Nanobody design against a tautomerase family protein

The target was a tautomerase family protein from Alphaproteobacteria, or possibly one domain of it: MPLTSIHIRRGKSPEYHEALMEQVYLSMYEALGTPEGDKFMTITEHEASCFNNSGNHAGIERSDDTVIIQITILAGRSVDQKKALYAALAEKLGKDPGVRKEDIFVSLIECAKEDFSLGNGIAQYA

The starting nanobody, numbered sequentially along its chain, was: QVQLQESGGGLVQAGGSLRLSCAASRSNYAILSMNWYRQPPGMQRELVATIDVTDTTKYADSVKGRFTISRDRARNTVYLQMNSLKPEDTGVYYCNAKAADYYDPGPESYWGQGTQVTVSS

Predicted complex (target, then binder):
Amino acid sequence: MPLTSIHIRRGKSPEYHEALMEQVYLSMYEALGTPEGDKFMTITEHEASCFNNSGNHAGIERSDDTVIIQITILAGRSVDQKKALYAALAEKLGKDPGVRKEDIFVSLIECAKEDFSLGNGIAQYA
Amino acid sequence: QVQLQESGGGLVQAGGSLRLSCAASRSNYAILSMNWYRQPPGMQRELVATIDVTDTTKYADSVKGRFTISRDRARNTVYLQMNSLKPEDTGVYYCNAKAADYYDPGPESYWGQGTQVTVSS
């Protein structure tokens, strides 16, 4: 755990999808110290009529290439670790697959050890 | 846990330069800061430079302007570039990491074995 949901517009290649998931994983690994190889991610592609990006809200000009990333993380990360995550995402996704920093929207949700099960109907860490 | 390996120490004449490296390996730990300490002969270990998760750096007054700490996140390696070296910079240089387990985030300190730097006059 973490658990990641990535939302984008339809029309990207499988290579683009692979880069998104890999670079989000590497960003969390480096900034949050998530376990090596701990990947639980999905990408959902949306038609134009089912996707918006708030345009230039907060003075940030977004394009149709907006990537919305929602991550459930285990509580206990510091403010500085979260800031490092946002910076790492901007850097790594900017290099591969080439997402502009203005197009990256990230939301974090914190949970406790009792709030997830990795499988087998048990809470492995509670 | 975090394992640290220093390299790059040696003998250098005053006014010269050295670059220290510290490679970190880890399993399920977040590196919160990477730090360089030094222990001059017969003296207590002292902090030289630090770099945190946001790449914010701090330096001891005695090295400010001469030493630069930097990091290569892809290689999990921190560097200390030491320029304009003086005999008083002589000592054993230690890499230190403050790190926390993802599932148990209380921070702990981890230390390398040290690398000798000797600056001849």

Every structure and binding outcome here was computed from a model, and none was measured.

The first mutant had serine in place of the binder's Arg26 and glutamate in place of Tyr102. Arg26, in CDR1, only grazed the target, whereas Tyr102, in CDR3, lay against the target's Met1, Pro2, Gly33 to Pro35, Leu74 and Arg77. Looking at this pair, the predicted binding verdict was strongly unfavorable. The model found no reliable pose, perhaps because a charged carboxylate could not replace a ring among so many nonpolar neighbors.

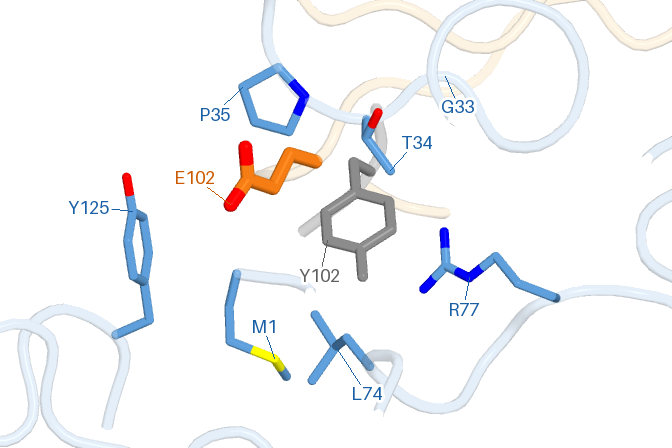
Glutamate in place of Tyr102, overlaid on the earlier pose near target Met1, Pro35, Leu74 and Arg77, with the old side chain gray, the new one orange and target residues blue. In every panel, a dashed line is a polar contact in that particular model; the text follows the consensus of the predictions, so the two can differ.

The next mutant had threonine in place of Asn28, tryptophan in place of Ala30 and valine in place of Tyr102. Asn28 had rested on the target's Pro35, and Ala30 had brushed its Leu32, Gly33 and Gln81. Binding-wise, this variant was predicted to be severely impaired, with no dependable pose. Valine may have left the tyrosine's site underfilled, or tryptophan may have crowded its neighbors.

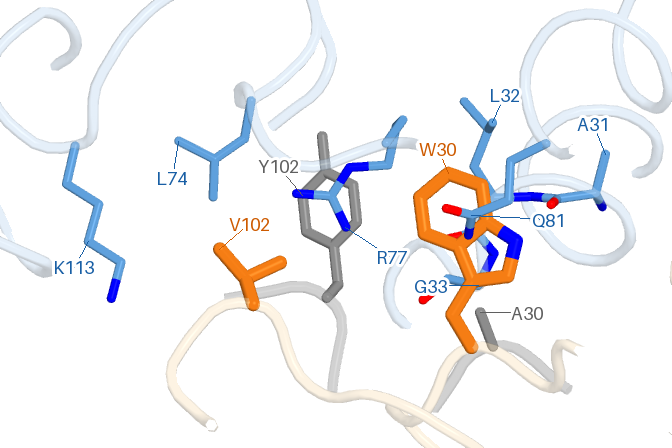
Valine in place of Tyr102 and tryptophan in place of Ala30, overlaid on the earlier pose near target Leu32, Gly33, Leu74 and Gln81.

Then came leucine in place of Val53 and asparagine in place of Tyr102. Val53, in CDR2, had sat against Asp80 and Ala84 on a target helix. Per the model, these swaps probably lowered affinity sharply, and the pose was again uncertain. Losing the aromatic ring was the common thread so far, although leucine could have contributed.

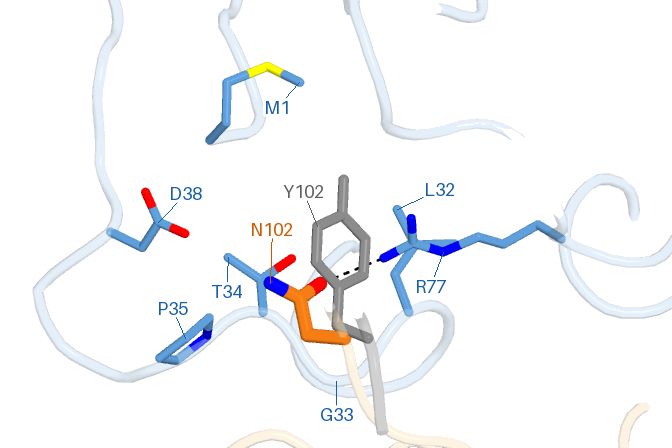
Asparagine in place of Tyr102, with target Met1, Leu32 to Pro35 and Arg77.

Another mutant carried phenylalanine in place of the binder's Tyr29 and isoleucine in place of Pro105. The tyrosine had just reached the target's Gly33, and the proline its Gly76 and Arg77. This pair, we should note, weakened predicted affinity and left no trustworthy pose. Such faint contacts did not explain the loss.

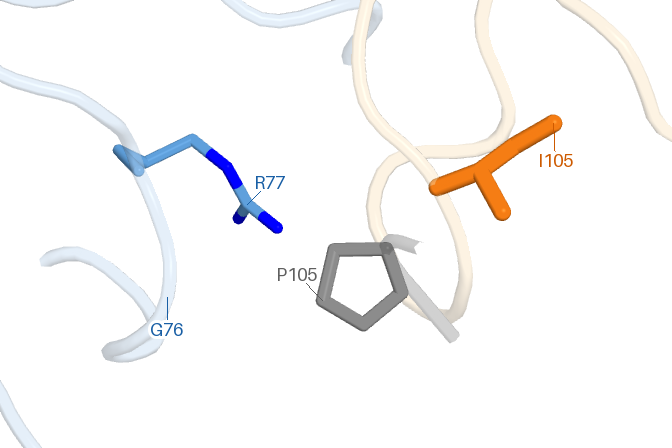
Isoleucine in place of Pro105, with target Gly76 and Arg77.

Next, the binder took leucine in place of Tyr29, glutamate in place of Leu32 and isoleucine in place of Thr54. Its Leu32 had leaned on the target's Gln81, and Thr54 on Asp80. Taking the swaps together, the computed verdict was unfavorable, and the complex could not be placed with confidence. A new negative charge near the acidic Asp80 was one possible cause; losing the binder's Tyr29 hydroxyl or ring was another.

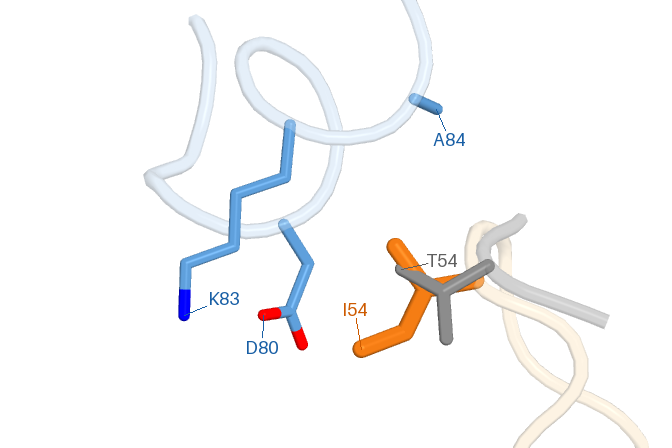
Isoleucine in place of Thr54, with target Asp80, Lys83 and Ala84.

The starting design, still the incumbent, then received glycine in place of Asn28 and isoleucine in place of both Val53 and Thr54. Asn28 had touched the target's Pro35, and the other two its helix around Asp80. For binding, this mutant was predicted to be greatly improved, and it became the incumbent.

Gly28 only skimmed the target, but Ile53 added contacts with target Ala31 and Gln81, and Ile54 reached Ala84. Tyr102 gained the target's Leu32 while losing a hydrogen bond to the Met1 backbone. The larger hydrophobic side chains plausibly covered the helix better. Ile54 had also been in the previous mutant, which suggested that its companions had caused that loss.

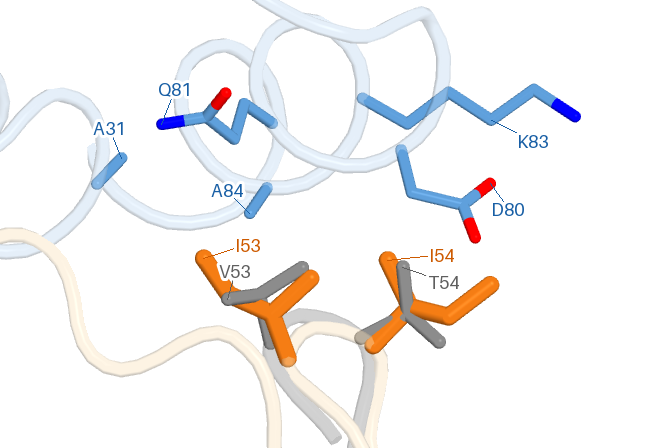
Isoleucine in place of Val53 and Thr54, with target Ala31, Asp80, Gln81, Lys83 and Ala84.

On this background came phenylalanine in place of the binder's Leu32, asparagine in place of Ile54 and alanine in place of Tyr103. The first two had contacted the target helix. Tyr103 had nestled against target Pro35, Leu74 and Tyr125, its backbone hydrogen bonded to Lys113. According to the model, affinity probably fell steeply, and no convincing pose emerged. Stripping hydrophobic surface from both CDR2 and CDR3 was a likely reason, though no swap could be singled out.

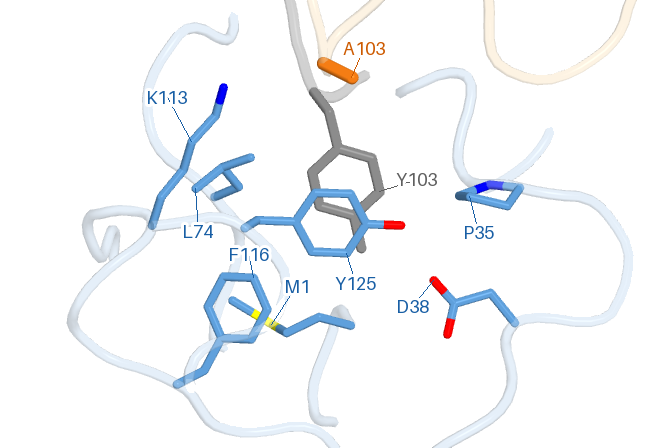
Alanine in place of Tyr103, overlaid on the earlier pose near target Pro35, Leu74, Lys113, Phe116 and Tyr125.

The following mutant had asparagine in place of Ala100 and threonine in place of Asp101. In CDR3, Ala100 had made no lasting contact, and Asp101 had scarcely met the target's Arg77. These swaps improved predicted affinity, and the mutant took over as incumbent.

Asn100 hydrogen bonded to the target's Gln81, while Thr101 made only glancing contacts. Tyr102 gained a backbone hydrogen bond with target Gly33, and Ile54 picked up Lys83, though Ile53 let go of Ala31. The added hydrogen bonds may have seated the loop more securely.

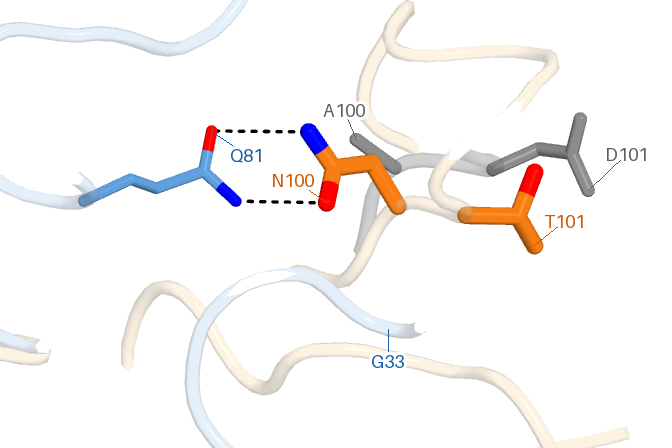
Asparagine in place of Ala100 and threonine in place of Asp101, with target Gly33 and Gln81.

Then we had serine in place of Asp52 and aspartate in place of Gly106. The binder's Asp52 had lain close to the target's Asp80, while Gly106 had no persistent partner. Here the predicted verdict was favorable, and both swaps were carried forward. Neither new residue held a contact, so the likeliest explanation was relief of repulsion between the two carboxylates, although an indirect effect of Asp106 remained possible.

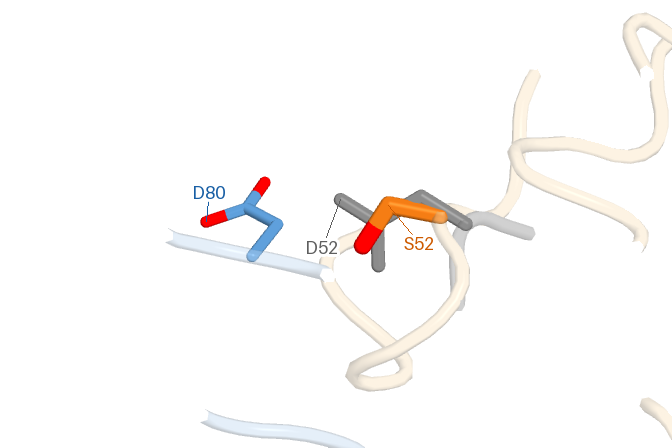
Serine in place of Asp52, with target Asp80.

The next mutant combined asparagine in place of Lys58 with isoleucine in place of Pro105. Lys58 had stayed clear of the target, and Pro105 by now rested on its Gly76. In terms of binding, the variant was predicted to be essentially unchanged, so the incumbent stayed. Asn58 engaged nothing, and Ile105 reached target Arg77 as well as Gly76. This tolerance hinted that the earlier loss with Ile105 came from changing the binder's Tyr29, though the background differed.

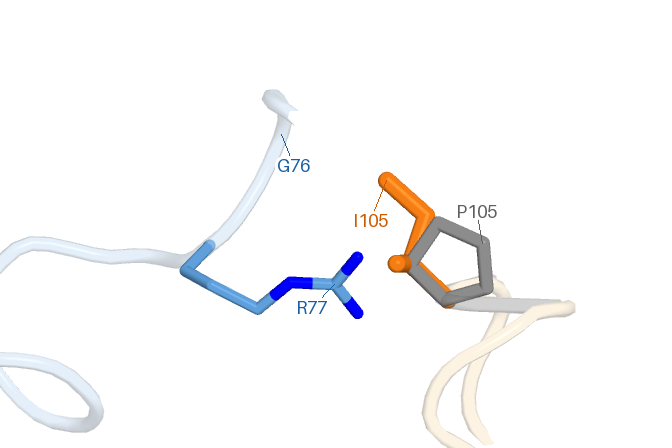
Isoleucine in place of Pro105, with target Gly76 and Arg77.

Another had asparagine in place of Gly28, serine in place of Ile53 and glutamine in place of Pro105. The Gly28 backbone had been hydrogen bonded to the target's Tyr29, Ile53 had covered Asp80 and Ala84, and Pro105 had touched Gly76. By the model's estimate, these swaps probably lowered affinity. Asn28 lacked that hydrogen bond, Ser53 hardly reached the helix, and Gln105 added target Arg77. Shrinking a hydrophobic side chain to a small polar one seemed the most plausible cost.

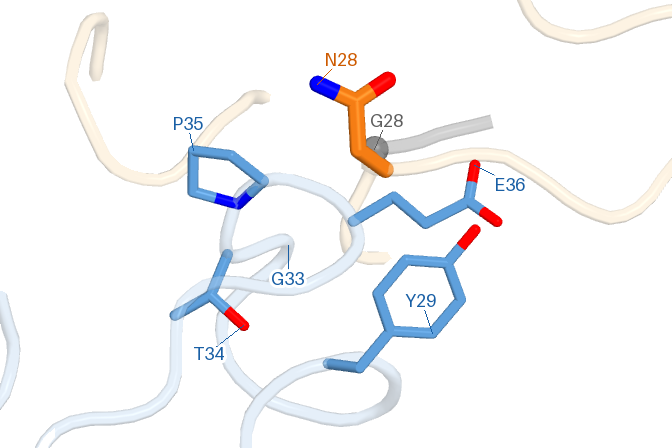
Asparagine in place of Gly28, with target Tyr29 and Gly33 to Glu36.

Next came valine in place of Thr101 and alanine in place of Tyr102. Thr101 had been peripheral, while Tyr102 had filled the space among target Met1, Pro2, Leu32, Thr34, Leu74 and Arg77. This combination weakened predicted affinity drastically. Val101 made a backbone hydrogen bond to Arg77. Ala102 kept the hydrogen bonds made by its own backbone, but packed against only Pro2 and Thr34, and the binder's Tyr103 lost hold of Met1 and Leu74. Backbone bonding apparently could not make up for the missing ring.

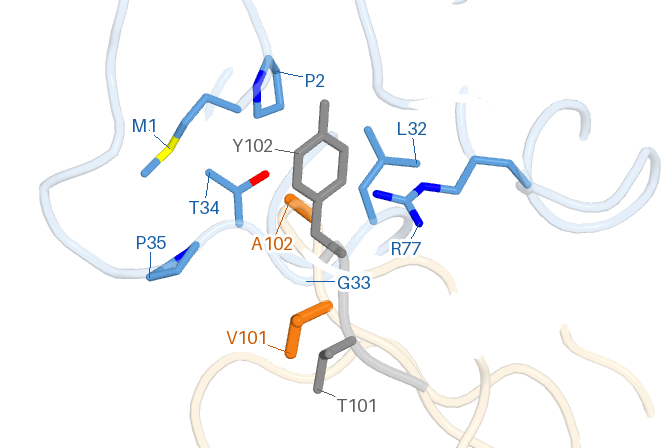
Alanine in place of Tyr102 and valine in place of Thr101, with target Met1, Pro2, Leu32 to Pro35 and Arg77.

A further mutant had asparagine in place of Gly28 and serine in place of Asn100, residues that had hydrogen bonded to the target's Tyr29 and Gln81 respectively. For this pair, the computed verdict was neutral, and the incumbent remained. Asn28 kept the backbone bond, touched target Pro35 and bonded to the Glu36 backbone, while Ser100 lost the Gln81 bond. Either the gain and loss canceled, or neither mattered much.

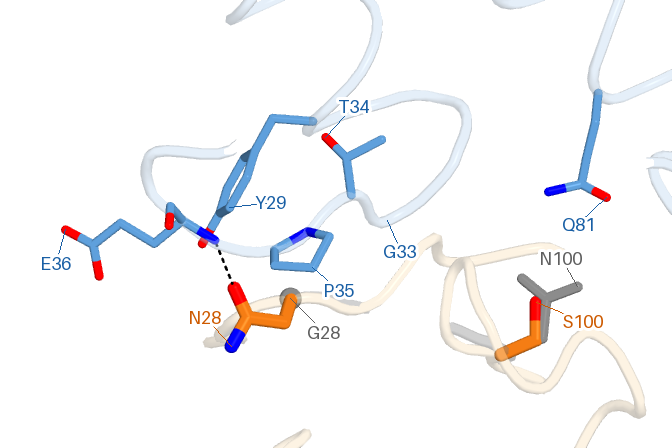
Asparagine in place of Gly28 and serine in place of Asn100, with target Tyr29, Pro35, Glu36 and Gln81.

The binder then took phenylalanine in place of Ser27, glutamine in place of Leu32 and leucine in place of Tyr102. Ser27 had brushed target Tyr29 and Glu36, the binder's Leu32 had lain on Gln81, and Tyr102 had occupied its site beside Pro2. Binding-wise, the mutant was predicted to be heavily impaired.

Phe27 found no partner, Gln32 made only faint contact, and Leu102 retained just a backbone hydrogen bond to target Arg77. The binder's Tyr103 lost Pro35, and a new bond from Arg26 to the target's Glu30 backbone did not compensate. Hydrophobicity alone seemed insufficient at position 102, perhaps because leucine lacks tyrosine's reach, flatness and hydroxyl.

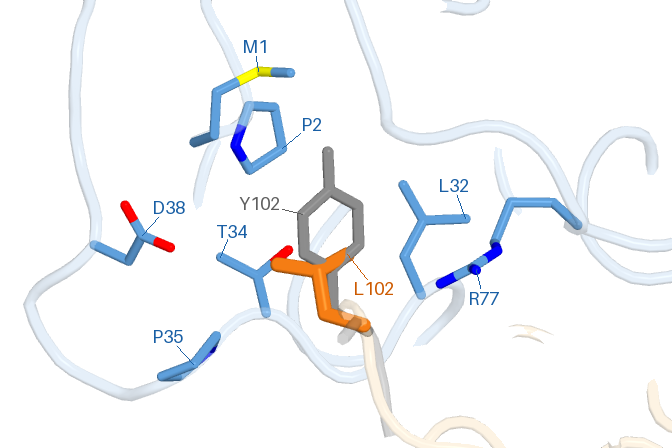
Leucine in place of Tyr102, with target Met1, Pro2, Leu32, Thr34, Pro35 and Arg77.

Then came isoleucine in place of Thr57 and alanine in place of Lys98, two binder residues without regular target contact. Per the model, these swaps probably did little to affinity, and they were not kept. The new side chains made no lasting contact either, consistent with their lying outside the interface.

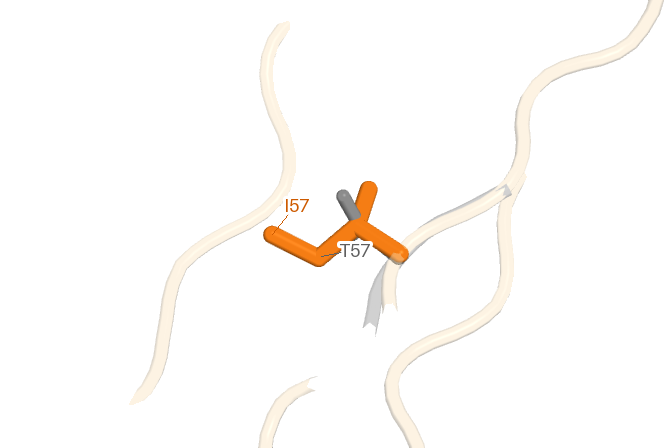
Isoleucine in place of Thr57, with no target residue near enough to be drawn.

Another mutant had valine in place of Ile53 and threonine in place of Ile54, the starting residues. The isoleucines had together covered target Asp80, Lys83 and Ala84. This reversion weakened predicted affinity. Val53 still met Asp80 and Ala84, but Thr54 touched only Asp80. That isolated the value of the isoleucine pair, with the lost contacts pointing mainly to position 54.

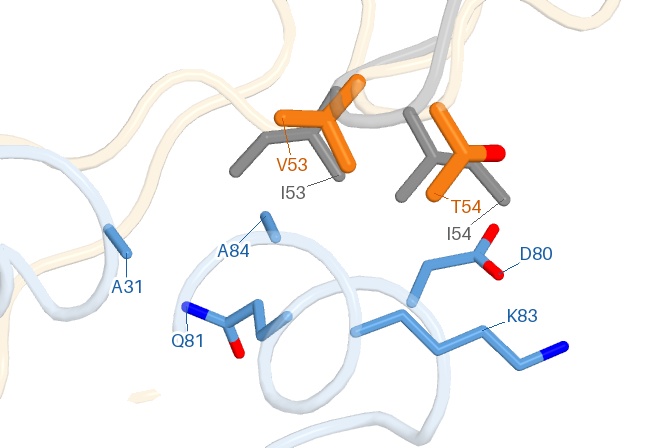
Valine in place of Ile53 and threonine in place of Ile54, with target Asp80, Lys83 and Ala84.

The best design overall was therefore the incumbent carrying Gly28, Ser52, Ile53, Ile54, Asn100, Thr101 and Asp106. It had a confidently modelled interface and was predicted to bind far better than the start.

Its sequence was: QVQLQESGGGLVQAGGSLRLSCAASRSGYAILSMNWYRQPPGMQRELVATISIIDTTKYADSVKGRFTISRDRARNTVYLQMNSLKPEDTGVYYCNAKANTYYDPDPESYWGQGTQVTVSS

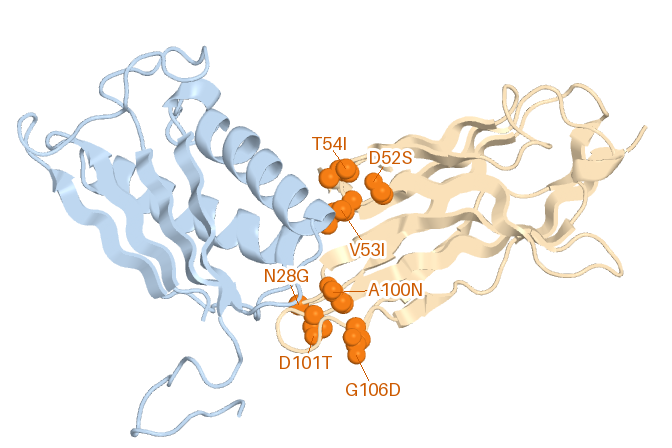
The whole final complex, with the target pale blue, the binder pale orange and side chains that differ from the start as orange spheres.

What the predictions favored above all was a pair of CDR3 tyrosines. Tyr102 sat among the target's Met1, Pro2, Leu32, Thr34, Leu74 and Arg77, and Tyr103 against Pro35, Leu74, Phe116 and Tyr125. Every mutant lacking either fared far worse, although each carried other swaps too.

They also favored bulky aliphatic side chains, here isoleucines, at binder positions 53 and 54, over the target helix from Asp80 to Ala84. An uncharged residue at 52 appeared to suit the nearby Asp80. With weaker evidence, they supported the binder's Leu32 and a hydrogen bonding residue at 100, both facing target Gln81, while binder positions 28, 57, 58, 98 and 105 allowed some variation. The changes to avoid were small or nonaromatic replacements for the two tyrosines, small polar residues on the helix patch, and negative charge beside the target's Asp80.